Engineer: The target is a SnoaL-like domain-containing protein from Streptomyces: MYDPKDPFNEAVAAFYAQASGGLGDLSAPVLSLTAGDAERPGLLGYIKGLRFIRIEAFDTDAAVTATGLLRFGHSWAAVHAIHAAHPSAAYPVGRYLLTLTPKAYAGTGVQAVHPGQ

The starting design is an 83-residue minibinder: SLRELAEEAERLVRKYKKAKSKEEKLEYLRKLQKVLFKILHMIGKMEKEGEDPELVERVKRQVRRQNRETGPSHQLSIILDFA

This is the structural model for those sequences.
């Protein structure tokens, strides 16, 4: 991880260890990861090299989600994360969104959780 | 405690399997996901510190077993907000 003292990075490392043992899945929405790399150069390349984090493409289904959320002022990164975490046929209760800014996702219907919770 | 969380996860899996309605199954699945999040986060921290390794390994085996029995839709899936 690029800064092990960051509480987000500490939580990611903990969950990555469990994913490597087959206990759960980790995914990174590609637009979220791209935005992160803009602030922390080298992040995308580092995550791309990890076996147990899946990078999720921004596809047509995500684009359908985006049309409404962009009008409400959400960033492209947030839109992709919201799409990935929403309840769906594959994930009837949705997926947990690990974030340092859970308030940014208020009212979107996703389960946003801070690593210190 | 990790032991208490593991016991709750087992109870929730049993209730999920016995539930007859889709609504009940979803409710137990929501509860199970919350418990699994806490379990996996706590295991990750305890492994880093070398805390109670026998319990950690026992709970990991339980979660793997439960994942096999309940299928991939019940496994905890986490979306990482790197933005």
């Amino acid at each position: 991880m690029y800064d092990p003292k960051d509480p987000f990075n500490e939580a990611v490392a903990a969950f990555y260890a469990q994913a490597s043992g087959g206990l759960g899945d980790l995914s990174a929405p590609v637009l979220s990861l791209t935005a992160g790399d803009a602030e922390r150069p080298g992040l995308l390349g580092y995550i791309k090299g990890l076996r147990f984090i899946r990078i999720e493409a921004f596809d047509t289904d995500a684009a359908v989600t985006a049309t409404g959320l962009l009008r409400f002022g959400h960033s492209w990164a947030a839109v992709h994360a919201i799409h990935a975490a929403h309840p769906s046929a594959a994930y009837p209760v949705g997926r947990y969104l690990l974030t340092l800014t859970p308030k940014a996702y208020a009212g979107t219907g996703v389960q946003a959780v801070h690593p210190g919770q | 405690s990790l032991r208490e969380l593991a016991e709750e996860a087992e109870r929730l899996v049993r209730k999920y399997k016995k539930a007859k309605s889709k609504e009940e199954k979803l409710e137990y699945l929501r509860k199970l996901q919350k418990v699994l999040f806490k379990i996996l986060h706590m295991i990750g921290k305890m492994e880093k510190e070398g805390e109670d390794p026998e319990l950690v390994e026992r709970v990991k085996r339980q979660v793997r077993r439960q994942n096999r029995e309940t299928g991939p839709s019940h496994q905890l899936s986490i979306i990482l907000d790197f933005a």

How does it sit?

Analyst: Every structure and outcome here is a prediction, and real binding may differ. Binder residues S77 to L80 form a strand that pairs with target D25 and S27 on one side and Y96 and L98 on the other. Beyond it, binder F82 nestles among hydrophobic side chains. The binder's second helix lies across target V93, F15 and Q18, and its third meets target L23.

Engineer: What do L40K, K48I and L76I do together?

Analyst: Predicted affinity is about unchanged, so the start stays. Lysine at binder position 40 keeps target F15 but loses Q18 and L23. Binder I48 reaches target A13, and I76 preserves the backbone bond to target D25. Losses and gains may cancel.

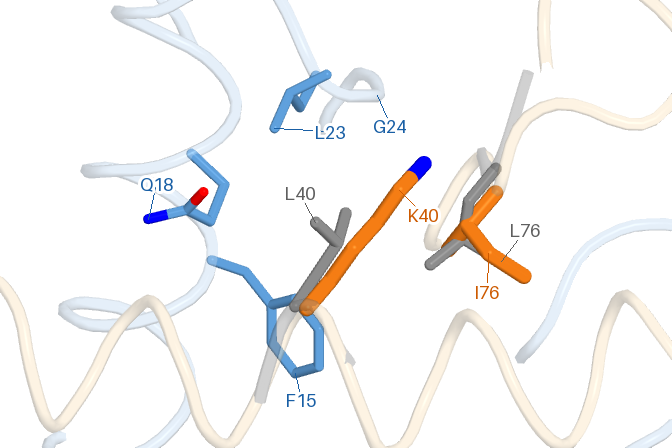
L40K and L76I near target F15, Q18, L23 and G24, with old side chains gray, new ones orange and target residues blue. These views use one predicted model apiece and draw its polar contacts as dashes; the text goes by what most predictions agree on, which may be fewer bonds.

Engineer: And H41Y, in the second helix?

Analyst: It is predicted to bind more tightly and becomes the best design so far. Histidine touches only target F15, while tyrosine also covers A11 and A14. The larger ring probably suits this nonpolar helix face, where small alanines leave room.

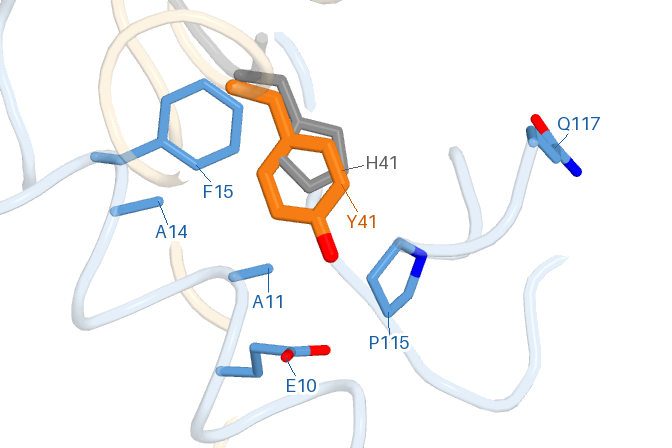
H41Y beside target A11, A14 and F15.

Engineer: What about I43L with R64K?

Analyst: The pair scores above the best design so far, and both are kept. Binder residue 43 still rests against target Q18, and residue 64 against target L23. These conservative swaps keep their partners, so the contacts don't explain the gain, and neither can be credited alone.

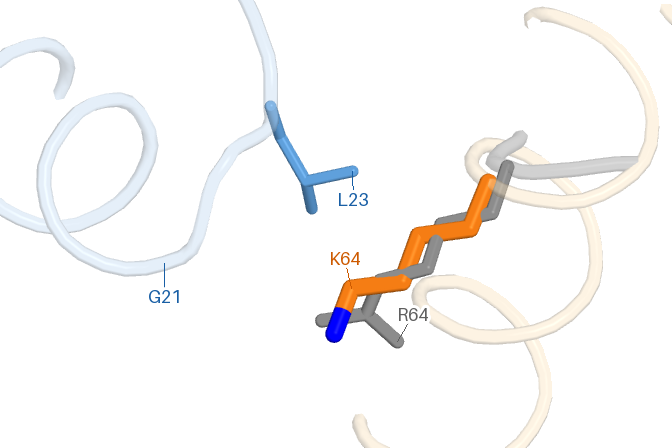
R64K near target G21 and L23.

Engineer: How do L43F, K45Q and A83G fare?

Analyst: Predicted affinity decreases, and they are dropped. Binder F43 adds target L23 to its Q18 contact, but binder V63 loses L23, perhaps displaced by the ring. Position 45 stays at the fringe, and G83 keeps its backbone bonds to target S32, though glycine may loosen the tail.

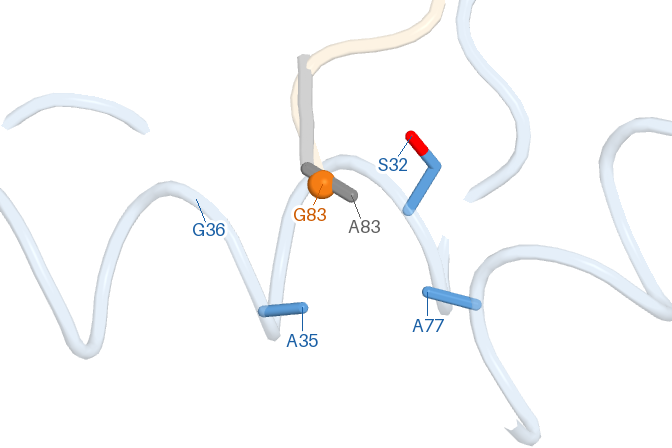
A83G near target S32, A35, G36 and A77.

Engineer: What does M42L do?

Analyst: It scores about level and isn't adopted. Neither side chain at this second-helix position has a lasting contact with the target.

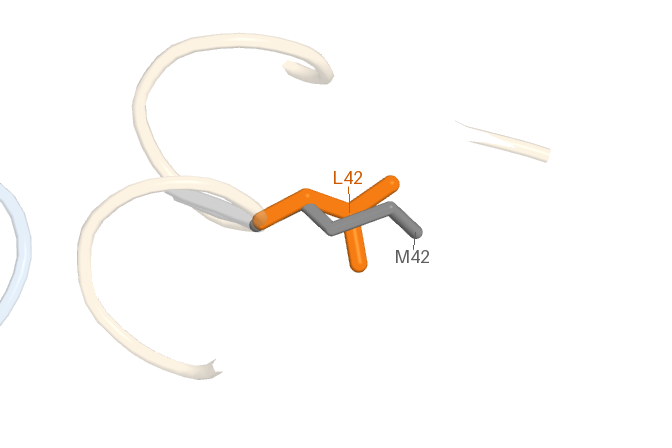
M42L, with no target residue close enough to draw.

Engineer: And Q33V, G44I and E47N?

Analyst: This variant underperforms in silico. Binder V33 adds target Y96, and I44 settles against target A14, F15 and Q18. However, the shorter N47 loses glutamate's hydrogen bond to target Q18, and binder F37, L40 and Y41 each lose some packing. Bulk replacing glycine may shift the helix, but that mutation isn't isolated.

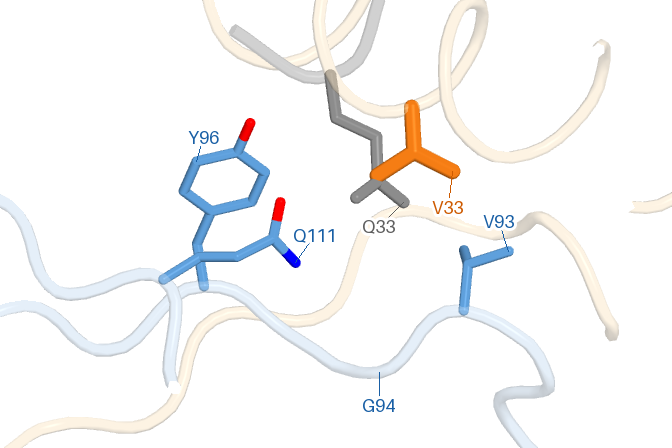
Q33V near target V93, G94, Y96 and Q111.

Engineer: What happens with L40F?

Analyst: It is predicted to bind more weakly. The ring keeps target F15, Q18 and L23 and adds G24, yet binder Y41 loses target A14, and binder A83 loses a backbone bond to target S32. Accommodating the ring may disturb the fit elsewhere.

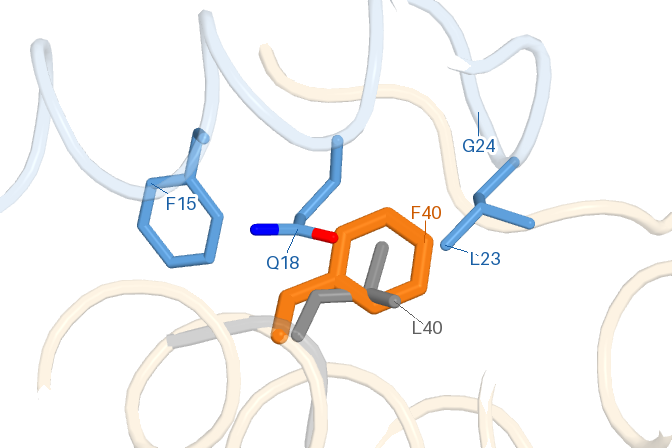
L40F among target F15, Q18, L23 and G24.

Engineer: And T70I, in the third helix?

Analyst: Predicted affinity holds steady, so threonine stays. Neither residue engages the target, although binder L76 now leans on target Y96.

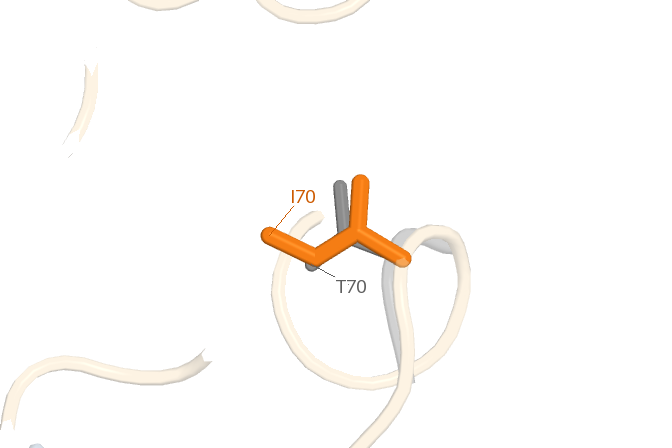
T70I, with no target residue near enough to show.

Engineer: What about L12F with K22R?

Analyst: They score much like the best design so far and are left out. These positions, in the binder's first and second helices, make no consistent target contact before or after.

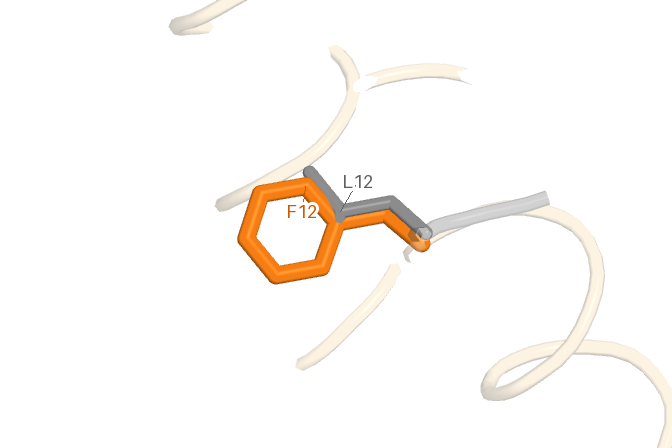
L12F, with no target residue within drawing range.

Engineer: How about Y41D and N67Y?

Analyst: That variant is less likely to bind, by the model. Binder D41 keeps target F15 but gives up A11 and A14, while position 67 only grazes the target either way. A short, charged side chain plausibly suits that nonpolar patch poorly, though N67Y may contribute.

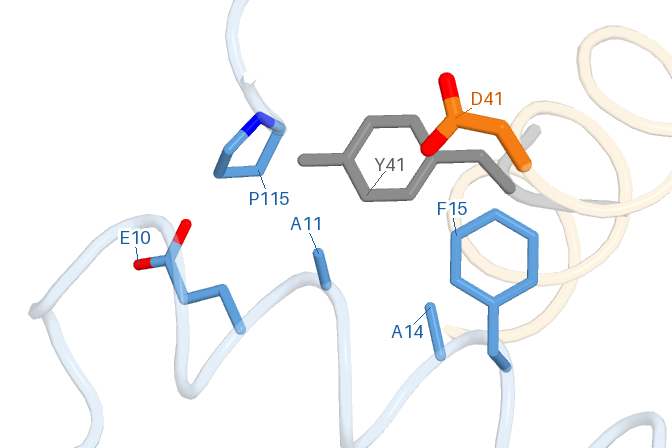
Y41D beside target A11, A14 and F15.

Engineer: What does L80K do in the strand?

Analyst: Predicted affinity decreases sharply. Leucine fits among target V12, L26, I53 and L98. Lysine keeps the backbone bond to target S27 but loses L26 and I53. Burying a charge in this hydrophobic pocket is probably costly, even with the strand still paired.

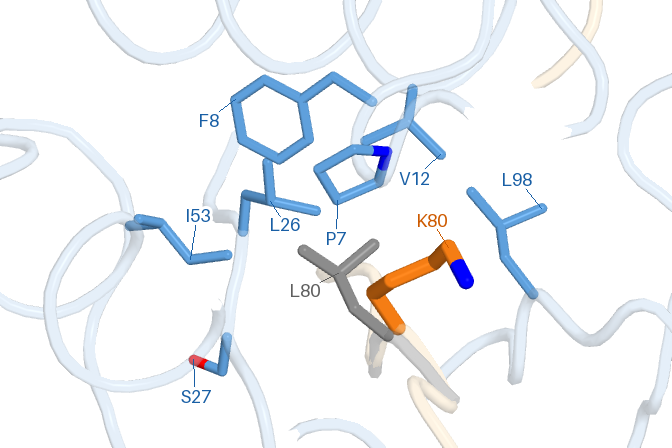
L80K among target V12, L26, I53 and L98.

Engineer: And Q33R with Y41M?

Analyst: The pair scores below the best design so far. Binder R33 gains a hydrogen bond to the backbone of target G94, but M41 loses target A14, and binder S77 loses its hydrogen bond to target R95. This fits a preference for tyrosine at 41 without separating the two mutations.

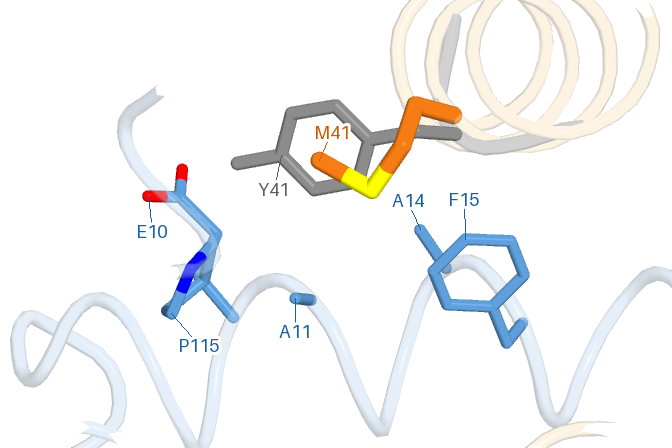
Y41M beside target A11, A14 and F15.

Engineer: What about F37L, in the second helix?

Analyst: It performs about equally in silico, and phenylalanine stays. Leucine retains target F15, Y96 and V113 while losing L98, so a smaller hydrophobic side chain seems adequate.

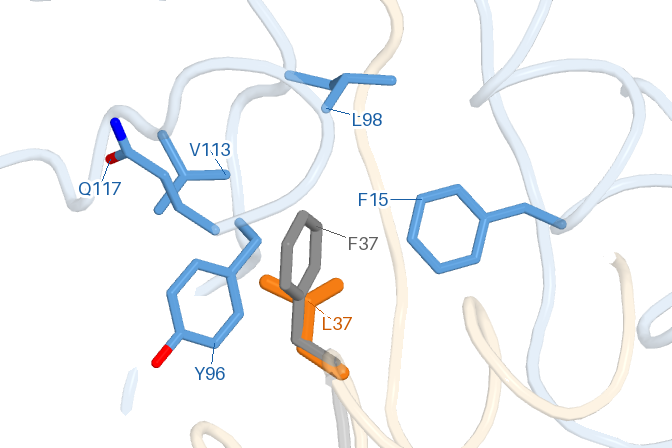
F37L among target F15, Y96, L98 and V113.

Engineer: How do K45L and A83Q compare?

Analyst: Predicted binding is similar, and neither is kept. Binder L45 rests against target E10, which lysine only brushes. At the binder's tip, Q83 trades backbone bonds to target S32 for contact with A77 and a hydrogen bond to Y105, possibly an even exchange.

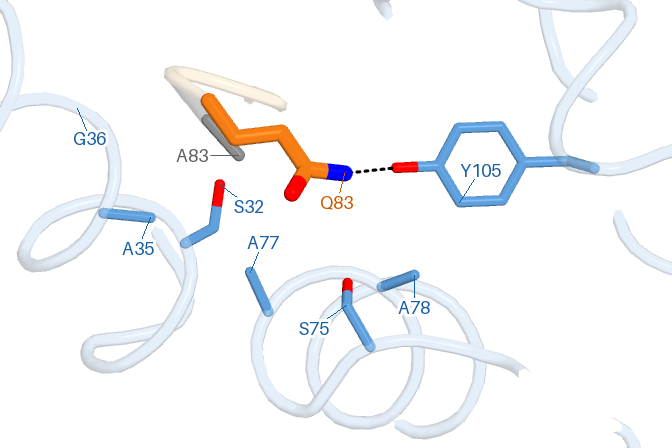
A83Q near target S32, A77 and Y105.

Engineer: And E69V?

Analyst: It scores about the same and isn't carried forward. This third-helix position has no stable target partner with either residue. Binder L29 loses target V93 at no apparent cost.

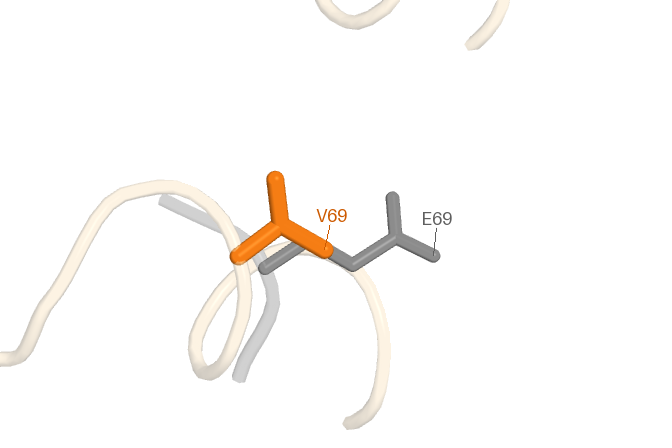
E69V, with no target residue close enough to appear.

Engineer: What do K22R, L29V and T70I do together?

Analyst: Predicted affinity increases, making this the best design so far. Binder R22 just brushes target P92, V29 keeps target V93, and I70 stays off the interface. Binder K34 gains a backbone hydrogen bond to target Y96, and binder Q33 and L76 now lie against that ring, while some contacts with target V93, G24 and D25 disappear. A subtle repositioning may be responsible. Only L29V is new, but it could depend on the other two.

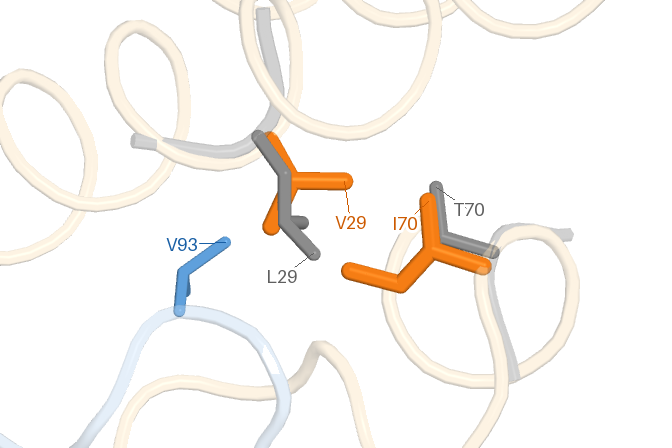
L29V and T70I, shown with target V93.

Engineer: What about Q33G, K34L and I78F?

Analyst: This variant is predicted to bind far more weakly. In the strand, binder F78 keeps its backbone pairing and target L26 but exchanges target F15 for Y96. Binder G33 hardly reaches Y96, L34 touches it without the former hydrogen bond, and binder F37 and L76 lose it. The new ring may crowd the site, and glycine may destabilize the helix, but their effects can't be separated.

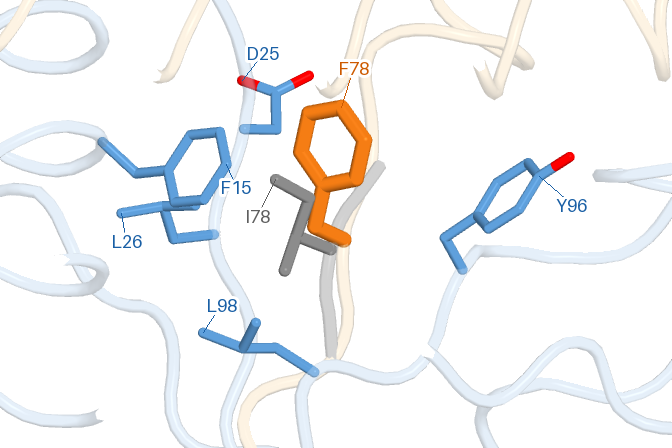
I78F among target F15, D25, L26, Y96 and L98.

Engineer: Which design is best overall?

Analyst: The one carrying K22R, L29V, H41Y, I43L, R64K and T70I. It scores far above the start, with a confidently predicted interface: SLRELAEEAERLVRKYKKAKSREEKLEYVRKLQKVLFKILYMLGKMEKEGEDPELVERVKRQVKRQNREIGPSHQLSIILDFA

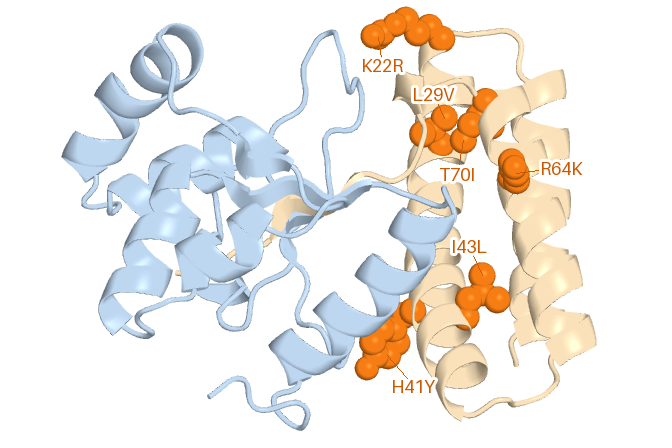
The final complex, with the target pale blue, the binder pale orange and side chains that differ from the start as orange spheres.

Engineer: What does this target want from a binder?

Analyst: The predictions favor a paired strand with aliphatic side chains at binder positions 78 to 80, especially leucine at 80 for the pocket around target L26 and I53. Binder D81 supplies hydrogen bonds and F82 hydrophobic packing, though they and I79 are never varied.

Along the binder's second helix, they favor phenylalanine or leucine at 37, leucine over phenylalanine at 40, and tyrosine at 41 to cover target A11, A14 and F15. Binder L43 with K64, and R22 with V29 and I70, are supported as groups. Keeping binder G44 small and E47 bonded to target Q18 looks prudent.

Above all, the predictions argue against a charge at binder position 80. Combined mutations also caution against a ring at 78, glycine at 33 and replacing Y41. Added bulk can gain local contacts and still lower predicted affinity.